Engineer: The target is a GrpB family protein from Shewanella sp. SR44-3, and the binder is a nanobody of 118 residues, numbered straight along the chain.
Target sequence: MIVEVVPYRLEWRKDFEIEKEVLIKYLGGHISEIHHIGSTSVIGLAAKPIIDIILEVPSLIKLDSELNVFQVLGYEAMGEFGIRGRRYYRKGGGNRTHQIHAFEVGDANIDRHIAFRDYLAAHPAVRLEYQDLKIQLAKECENDIDQYCTGKDSFVKHHEAKALQWVAKV
Starting binder sequence: EVQLVESGGGLVQPGGSLRLSCTASGMTKKIDYLGWYRQAPGNQRELAATISYRGSTYYADSVKGRFTISRDKNTVYLQMNSLKPEDTAVYYCHLVRMMSLGGHREYWGQGTQVTVSS

Computed backbone of the complex, before any changes:
């Protein structure tokens, strides 16, 4: 398996801000909000060094007209790529650096990603458990990629549900 | 091992039709999304169409109204009508199995040539 998990780097926050400024400059007319998400957005969490970005947009259909702009910025458009109501874009080819997930304002996927990020930020024990799991899976996965992916999936589903409950405060 | 085999490419005159197919072999788990990408000489690869497990479709603007994607289990089809010279490309089958919060596995075929010329 080609999964490299590295210690947290403060530069990831700066890398996000640099890309955010570029996206606003060239696509700002389409963007309501930009969020840093995924493991690189959580201070102290080891991660693959790939910056995950959510774009909140008023209209995905209008965003689709900007395919050439994404291409000039170095992104490959991947369509929904398995999540209904998403536009997925990736930058860096084989040396992936950034991933964009665009959703229309109000899409529940925005809330799910933000809640999970914030939950890990607020719960150091859960964050450490996630980090240890990722490091362990990266080391042990040579012969069973499906078991590696399934192990991480179970943890994420469980804590996403807890994150959503936590932010809702009943 | 998962293997994707594309077929149905070939040479066709402008205005003609072709039907591409792609079958996954060695797959033991459900595939969440299937799709077609294409790459013309000198160009970057671009998405043409996708279809979800539930049948929801997405089309690039350049092919809307002319191409129809469909699936039968782990086989995906692309019906291409009203073909134009600019549709000339290698067409790649692409399969995605989703995990939680953006985790995924993806598989690519080796490609099938479509040539539209008079």
How does the starting design sit?

Analyst: Mostly on its CDR3 loop. Binder residues His94, Val96 and His104 pack on the target's Phe81, and Leu101 lies among the target's His113, Phe116, Val156 and Glu160. Arg97 and Arg105 pair with the target's Asp146, and Glu106 with its Arg90. Outside that loop, Arg45 pairs with the target's Glu76. Every verdict here rests on a computed estimate of the interface, and the structures are computed too; nothing is measured, so real binding remains unknown.

Engineer: Trial 1 puts leucine in place of Tyr33, in CDR1, and glutamate in place of Ser100, in CDR3. Tyr33 packs on the target's Gly82; Ser100 hydrogen-bonds to the target's Asp153 and packs on Val156 and Lys157. Estimate whether the pair improves, impairs or maintains binding.

Analyst: It likely impairs binding, so the starting design stays the current lead. Neither new side chain gets a reliable predicted position. Glutamate would bring negative charge towards Asp153, which may contribute, but the two changes can't be separated.

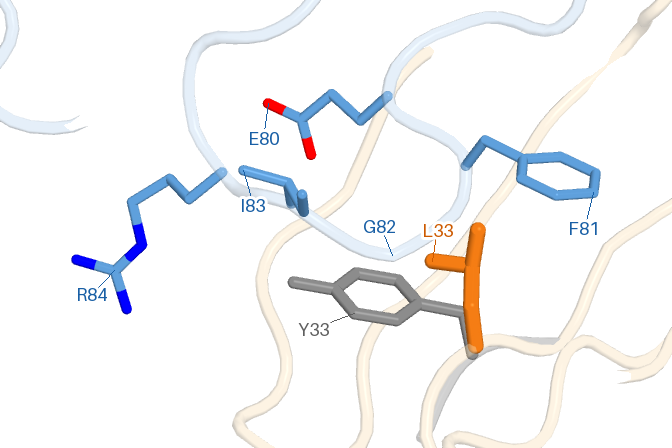
Leucine in place of Tyr33, laid onto the earlier design's pose near the target's Phe81 and Gly82; the old side chain is gray, the new one orange and the target's residues blue. Dashes in these pictures mark polar contacts in a single prediction; the discussion ignores those that don't recur across predictions.

Engineer: Trial 2 has tyrosine in place of Arg97 and threonine in place of Leu101, both in CDR3. Arg97 forms a salt bridge with the target's Asp146; Leu101 packs on His113, Phe116, Val156 and Glu160. What happens to binding?

Analyst: Binding probably deteriorates, and the current lead is unchanged. The new contacts can't be placed with confidence. Threonine is smaller and more polar than leucine, a plausible handicap beside Phe116 and Val156, though the pair doesn't isolate it.

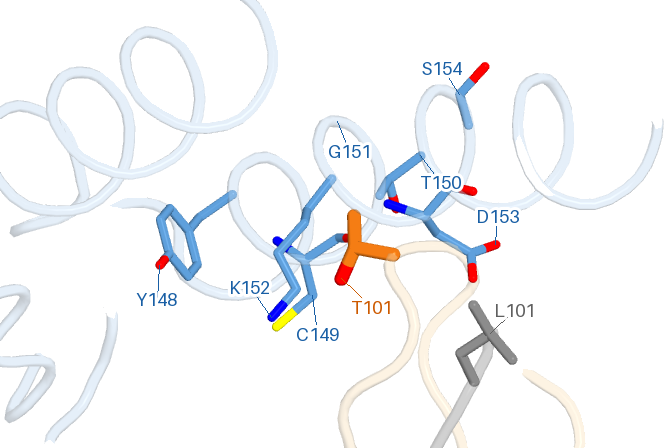
Threonine in place of Leu101, laid onto the earlier design's pose, with the target's Cys149, Lys152 and Asp153 among the residues drawn.

Engineer: Trial 3 is a single change: tyrosine in place of His104, a CDR3 residue that packs on the target's Phe81. Is it likely to strengthen binding?

Analyst: No, it's probably neutral, and the current lead stays. The model gives no dependable position for the tyrosine. Both side chains are aromatic, so either may suit a neighbour like Phe81.

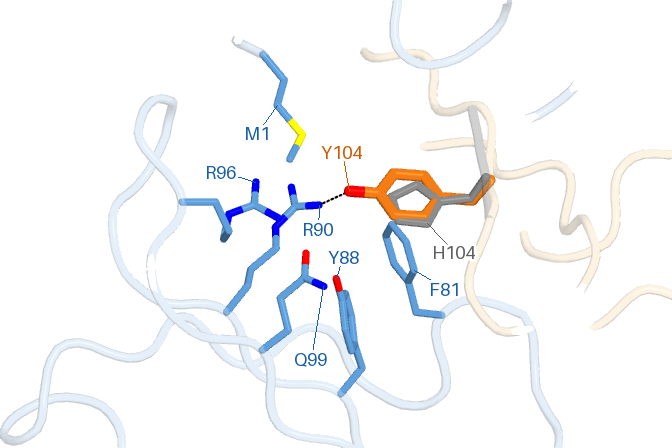
Tyrosine in place of His104, with the target's Phe81, Tyr88 and Arg90 among the residues drawn.

Engineer: Trial 4 combines valine in place of Leu101 with threonine in place of Arg105. Leu101 has the contacts already described; Arg105, also in CDR3, packs on the target's Ile145 and forms a salt bridge with Asp146. True or false: this variant binds less tightly than the current lead.

Analyst: True, by prediction it binds less tightly, and it is not carried forward. Neither replacement is placed reliably. Valine is smaller than leucine and threonine has no charge to offer Asp146; either loss could matter.

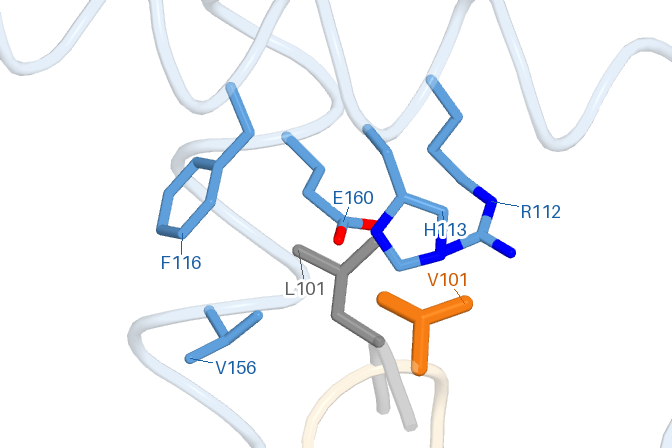
Valine in place of Leu101, with the target's His113, Phe116, Val156 and Glu160 among the residues drawn.

Engineer: Trial 5 puts phenylalanine in place of Tyr33, which packs on the target's Gly82, and glutamate in place of Leu101, in its largely greasy surroundings. Does the pair improve, impair or maintain binding?

Analyst: It likely impairs binding; the current lead holds. No trustworthy new contacts emerge. A negative charge near Phe116, Val156 and the like-charged Glu160 is a reasonable suspect, but not a proven one.

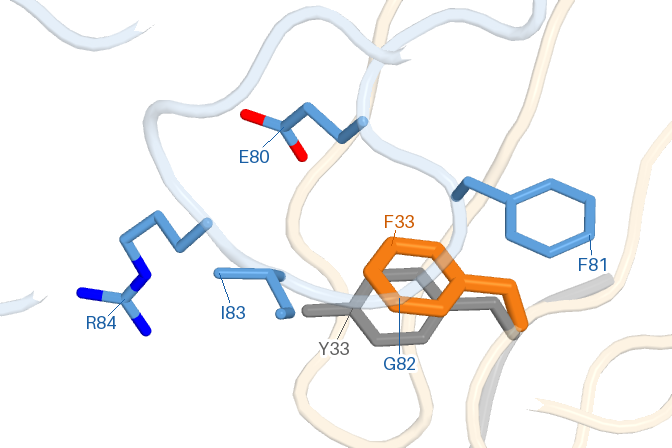
Phenylalanine in place of Tyr33, laid onto the earlier design's pose, with the target's Phe81, Gly82 and Ile83 among the residues drawn.

Engineer: Trial 6 touches the same two positions: isoleucine in place of Tyr33 and histidine in place of Leu101. The old contacts are the same as before. What happens to binding now?

Analyst: Binding probably deteriorates again, and the current lead is kept. The new side chains have no settled predicted positions. Histidine is more polar than leucine, which may suit this patch poorly, but the change at 33 came with it.

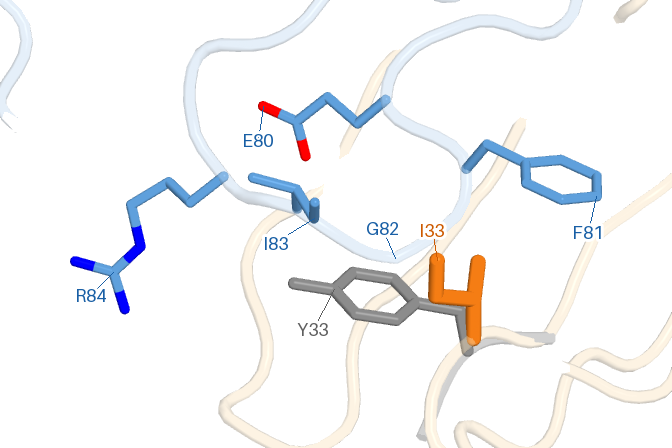
Isoleucine in place of Tyr33, laid onto the earlier design's pose, with the target's Phe81, Gly82 and Arg84 among the residues drawn.

Engineer: Trial 7 tests leucine in place of Arg97 alone, removing the salt bridge with the target's Asp146. Is that likely to strengthen binding?

Analyst: No, probably neutral, so the current lead stays. Leu97 makes no lasting contact with the target. The binder's Arg54 also no longer sits close to the like-charged Arg84. The Arg97 salt bridge seems to add little on balance.

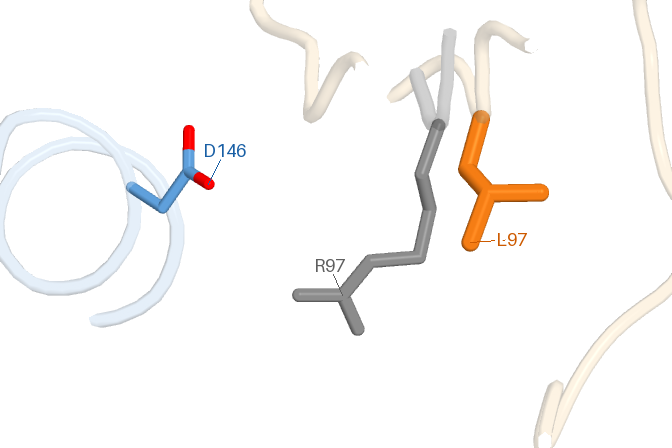
Leucine in place of Arg97, with the target's Asp146.

Engineer: Trial 8 has asparagine in place of His94, which packs on the target's Phe81, and valine in place of Leu101, which packs on His113, Phe116, Val156 and Glu160. True or false: it binds less tightly than the current lead.

Analyst: True, the prediction is weaker binding, and the current lead remains. Where the new side chains settle is unclear. Asparagine lacks histidine's aromatic ring and valine is smaller than leucine, so packing may suffer at either site.

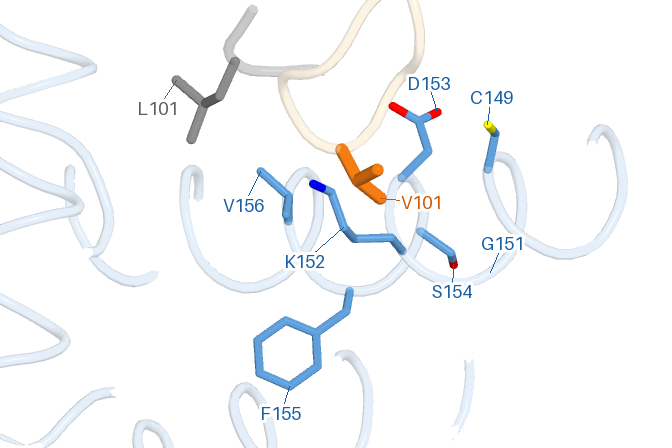
Valine in place of Leu101, laid onto the earlier design's pose, with the target's Cys149, Asp153 and Val156 among the residues drawn.

Engineer: Trial 9 puts isoleucine in place of Val96 and arginine in place of Glu106, both in CDR3. Val96 packs on the target's Phe81; Glu106 forms a salt bridge with Arg90. Estimate the effect.

Analyst: It likely impairs binding, and neither change is kept. The predicted contacts are too uncertain to read. Arginine would swap an attraction to Arg90 for a repulsion, a likely contributor, though isoleucine's share is unknown.

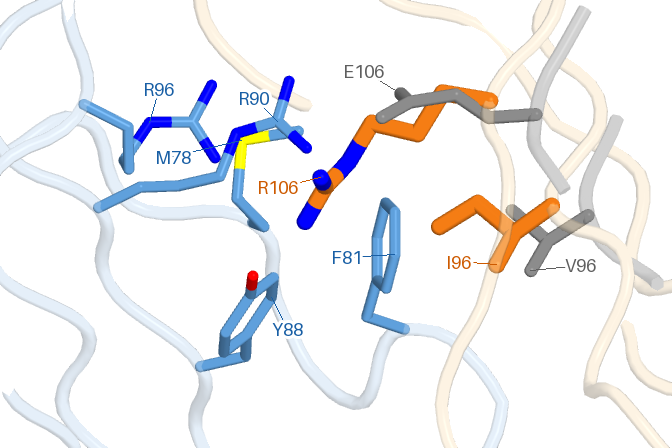
Arginine in place of Glu106 and isoleucine in place of Val96, laid onto the earlier design's pose, with the target's Phe81 and Arg90 among the residues drawn.

Engineer: Trial 10 has tyrosine in place of Met99, which packs on the target's Cys149, and aspartate in place of Gly103, which has no steady contact. Both are in CDR3. What happens to binding?

Analyst: Binding probably improves, and this pair becomes the current lead. Tyr99 packs on Cys149 and Asp153, and Asp103 forms a salt bridge with the target's Lys152, while Ser100 loses its packing on Lys157. The added aromatic surface and opposite charge may both help; the trial doesn't divide the credit.

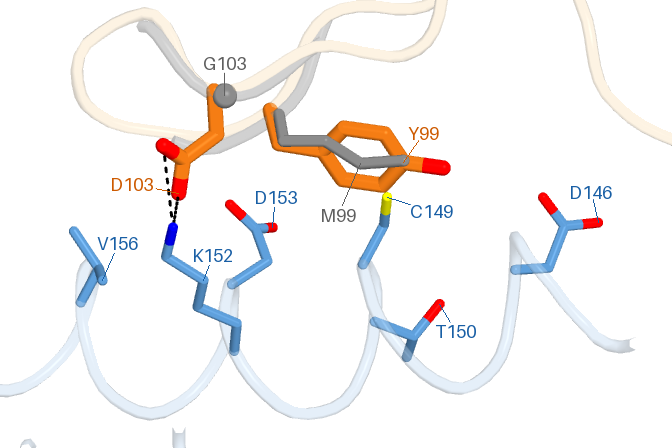
Tyrosine in place of Met99 and aspartate in place of Gly103, with the target's Cys149, Lys152 and Asp153 among the residues drawn.

Engineer: Trial 11 starts from that lead and puts glutamine in place of Tyr99, which packs on the target's Cys149 and Asp153. Is this likely to strengthen binding?

Analyst: No, it probably weakens it, and by a large margin. Tyr99 stays in the current lead. Glutamine's own contacts can't be resolved, but it lacks an aromatic ring, which is the likeliest loss.

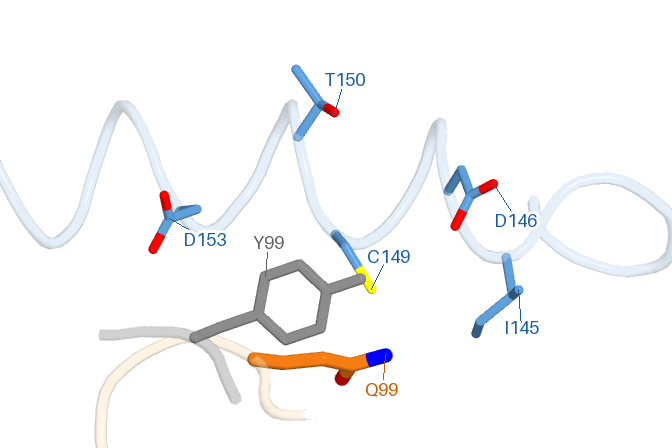
Glutamine in place of Tyr99, with the target's Asp146, Cys149 and Asp153 among the residues drawn.

Engineer: Trial 12 puts asparagine in place of Asp103, which holds the salt bridge with the target's Lys152. True or false: the variant binds less tightly than the current lead.

Analyst: False; predicted binding is roughly equal, and Asp103 stays. Asn103 keeps only a faint contact with Lys152, while the binder's Gln44 gains a side-chain hydrogen bond to the backbone of the target's Tyr75. Full charge at 103 therefore looks dispensable.

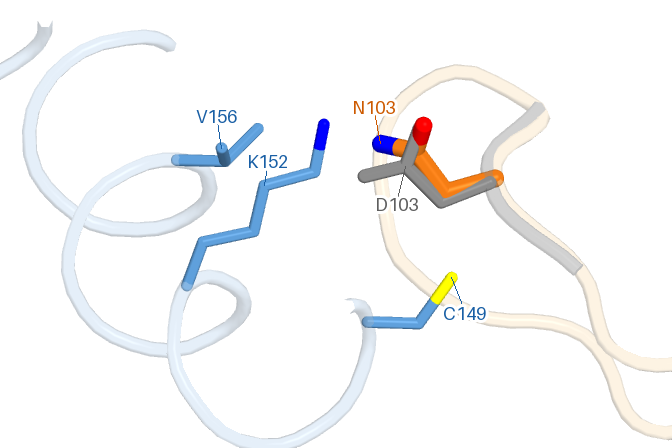
Asparagine in place of Asp103, with the target's Cys149, Lys152 and Val156.

Engineer: Trial 13 returns to Tyr99 and its packing on the target's Cys149 and Asp153, this time with arginine in its place. Does that improve, impair or maintain binding?

Analyst: It likely impairs binding, again by a large margin, so the current lead keeps Tyr99. No firm position is predicted for the arginine. It could attract Asp153, yet like glutamine it has no aromatic ring.

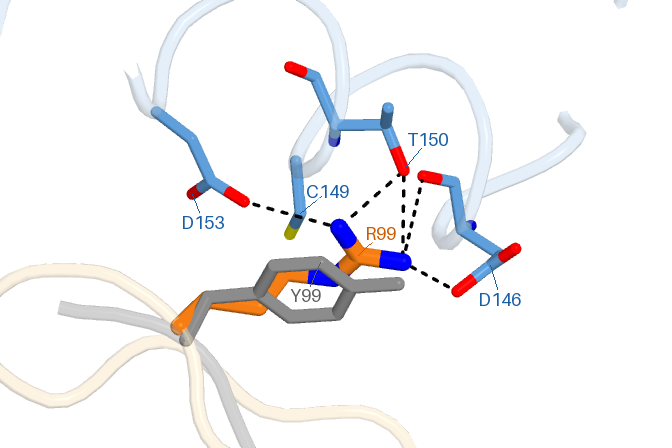
Arginine in place of Tyr99, with the target's Asp146, Cys149 and Asp153 among the residues drawn.

Engineer: Trial 14 has tryptophan in place of Tyr33 and leucine in place of Met98. In the current lead, Tyr33's side chain hydrogen-bonds to the backbone of the target's Met78 and Phe81 and packs on Glu80, Phe81 and Gly82. Met98, in CDR3, packs on Gly82 and Ile83. What happens to binding?

Analyst: Binding probably deteriorates, and neither change is adopted. Trp33 bonds to the backbone of Gly82 and packs only there; Leu98 keeps Gly82 but loses Ile83. Leucine's shorter side chain may explain that last loss, but the trial can't say which change costs more.

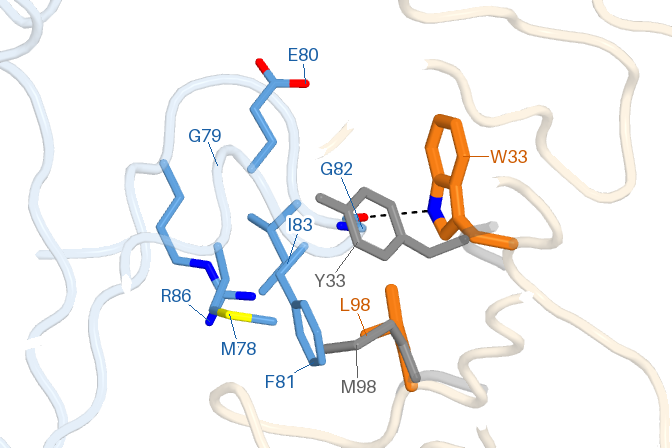
Tryptophan in place of Tyr33 and leucine in place of Met98, with the target's Met78, Phe81, Gly82 and Ile83 among the residues drawn.

Engineer: Trial 15 puts serine in place of Tyr33 and changes nothing else. The tyrosine's contacts are those just described. Is serine likely to strengthen binding?

Analyst: Yes, likely, and by a large margin; Ser33 joins the current lead. Yet it only grazes Gly82, while the binder's Tyr58 gains a hydrogen bond to the target's Asp64. Those contacts don't fully explain so large a gain. Perhaps a small side chain relieves crowding there.

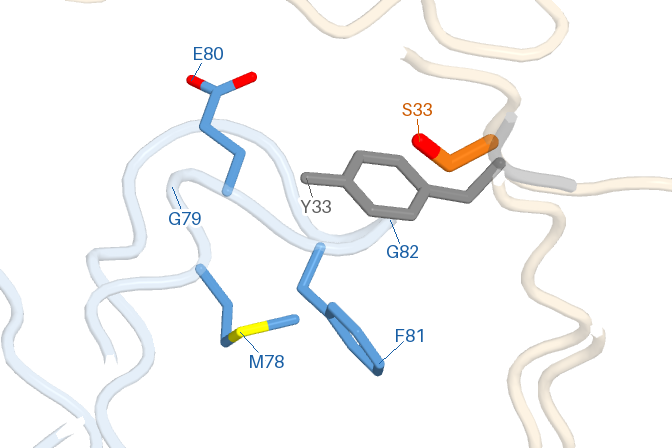
Serine in place of Tyr33, with the target's Met78, Glu80, Phe81 and Gly82 among the residues drawn.

Engineer: Trial 16 has leucine in place of Val96, which packs on the target's Phe81, and serine in place of Gly102, which has only slight contact with Ile83, Arg86 and His113. True or false: it binds less tightly than the current lead.

Analyst: False; it is predicted to bind more tightly, and both changes are carried forward. Leu96 still packs on Phe81. Ser102 hydrogen-bonds to the target's Asp52, and its backbone bonds to Gln99. Nearby, Leu101 gains a backbone bond to Arg86 and packing on His101, while Tyr99 trades contacts with Thr150 and Asp153 for packing on Asp146. Serine's polar side chain may help, but the credit is shared.

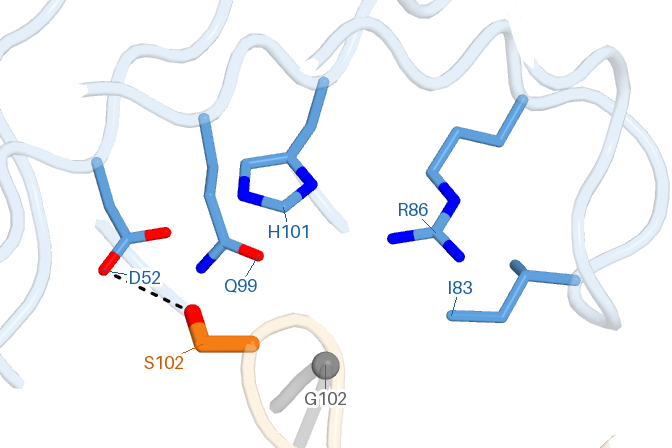
Serine in place of Gly102, with the target's Asp52, Arg86, Gln99 and His101 among the residues drawn.

Engineer: Trial 17 puts proline in place of Ser56, in CDR2, and histidine in place of Arg97. Ser56 has slight contact with the target's Glu80 and Arg84; Arg97 pairs with Asp146. Estimate the effect on binding.

Analyst: It likely maintains binding, so the current lead stands. Pro56 packs on Arg84 and the binder's Trp108 gains packing on Met78, but His97 makes no lasting contact. Those gains and the lost salt bridge may roughly cancel.

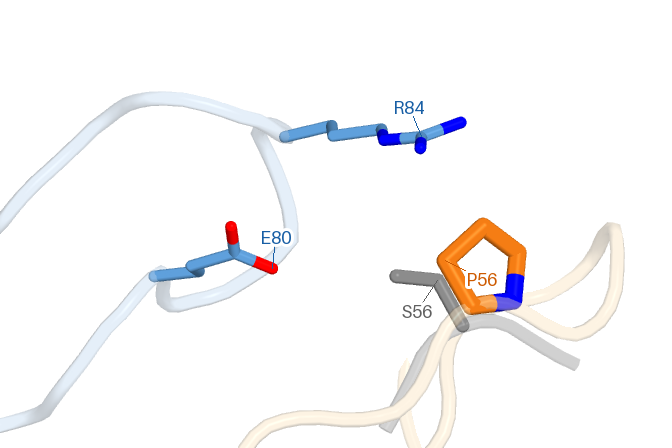
Proline in place of Ser56, with the target's Glu80 and Arg84.

Engineer: Which design ends up best?

Analyst: The one from trial 16, with Ser33, Leu96, Tyr99, Ser102 and Asp103. It is predicted to bind far better than the starting design.
Final binder sequence: EVQLVESGGGLVQPGGSLRLSCTASGMTKKIDSLGWYRQAPGNQRELAATISYRGSTYYADSVKGRFTISRDKNTVYLQMNSLKPEDTAVYYCHLLRMYSLSDHREYWGQGTQVTVSS

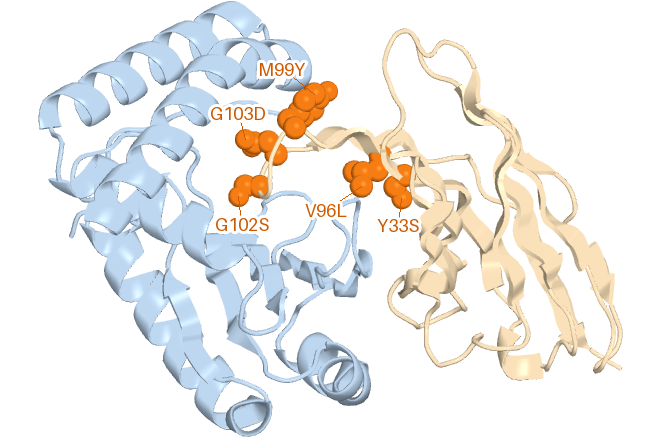
The whole final complex, with the target pale blue, the binder pale orange and the side chains that differ from the start as orange spheres.

Engineer: What does this target want from a binder?

Analyst: The predictions favor a CDR3 that combines greasy, aromatic and charged contacts. Position 99 gives the clearest lesson: keep the tyrosine against the target's Cys149 and Asp146, since glutamine and arginine each look much worse. At 33, favor small serine; the bulkier leucine, phenylalanine, isoleucine and tryptophan appear only in losing pairs.

Keep leucine at 101, where it packs on the target's His101, Phe103 and His113 in the final design. Threonine, valine, glutamate and histidine there all accompany losses, though always beside another change. Around Phe81, leucine at 96 and an aromatic at 104 look suitable. Serine at 102 is promising, but it arrived together with Leu96.

Charge needs more selective use. Glu106 facing Arg90 looks worth keeping, and arginine there is best avoided, though its trial also changed 96. Asp103 can pair with Lys48 and Lys152, but asparagine does about as well. Position 97 is tolerant: losing its salt bridge costs little. Arg45 pairs with Glu76 throughout, but no trial tests it.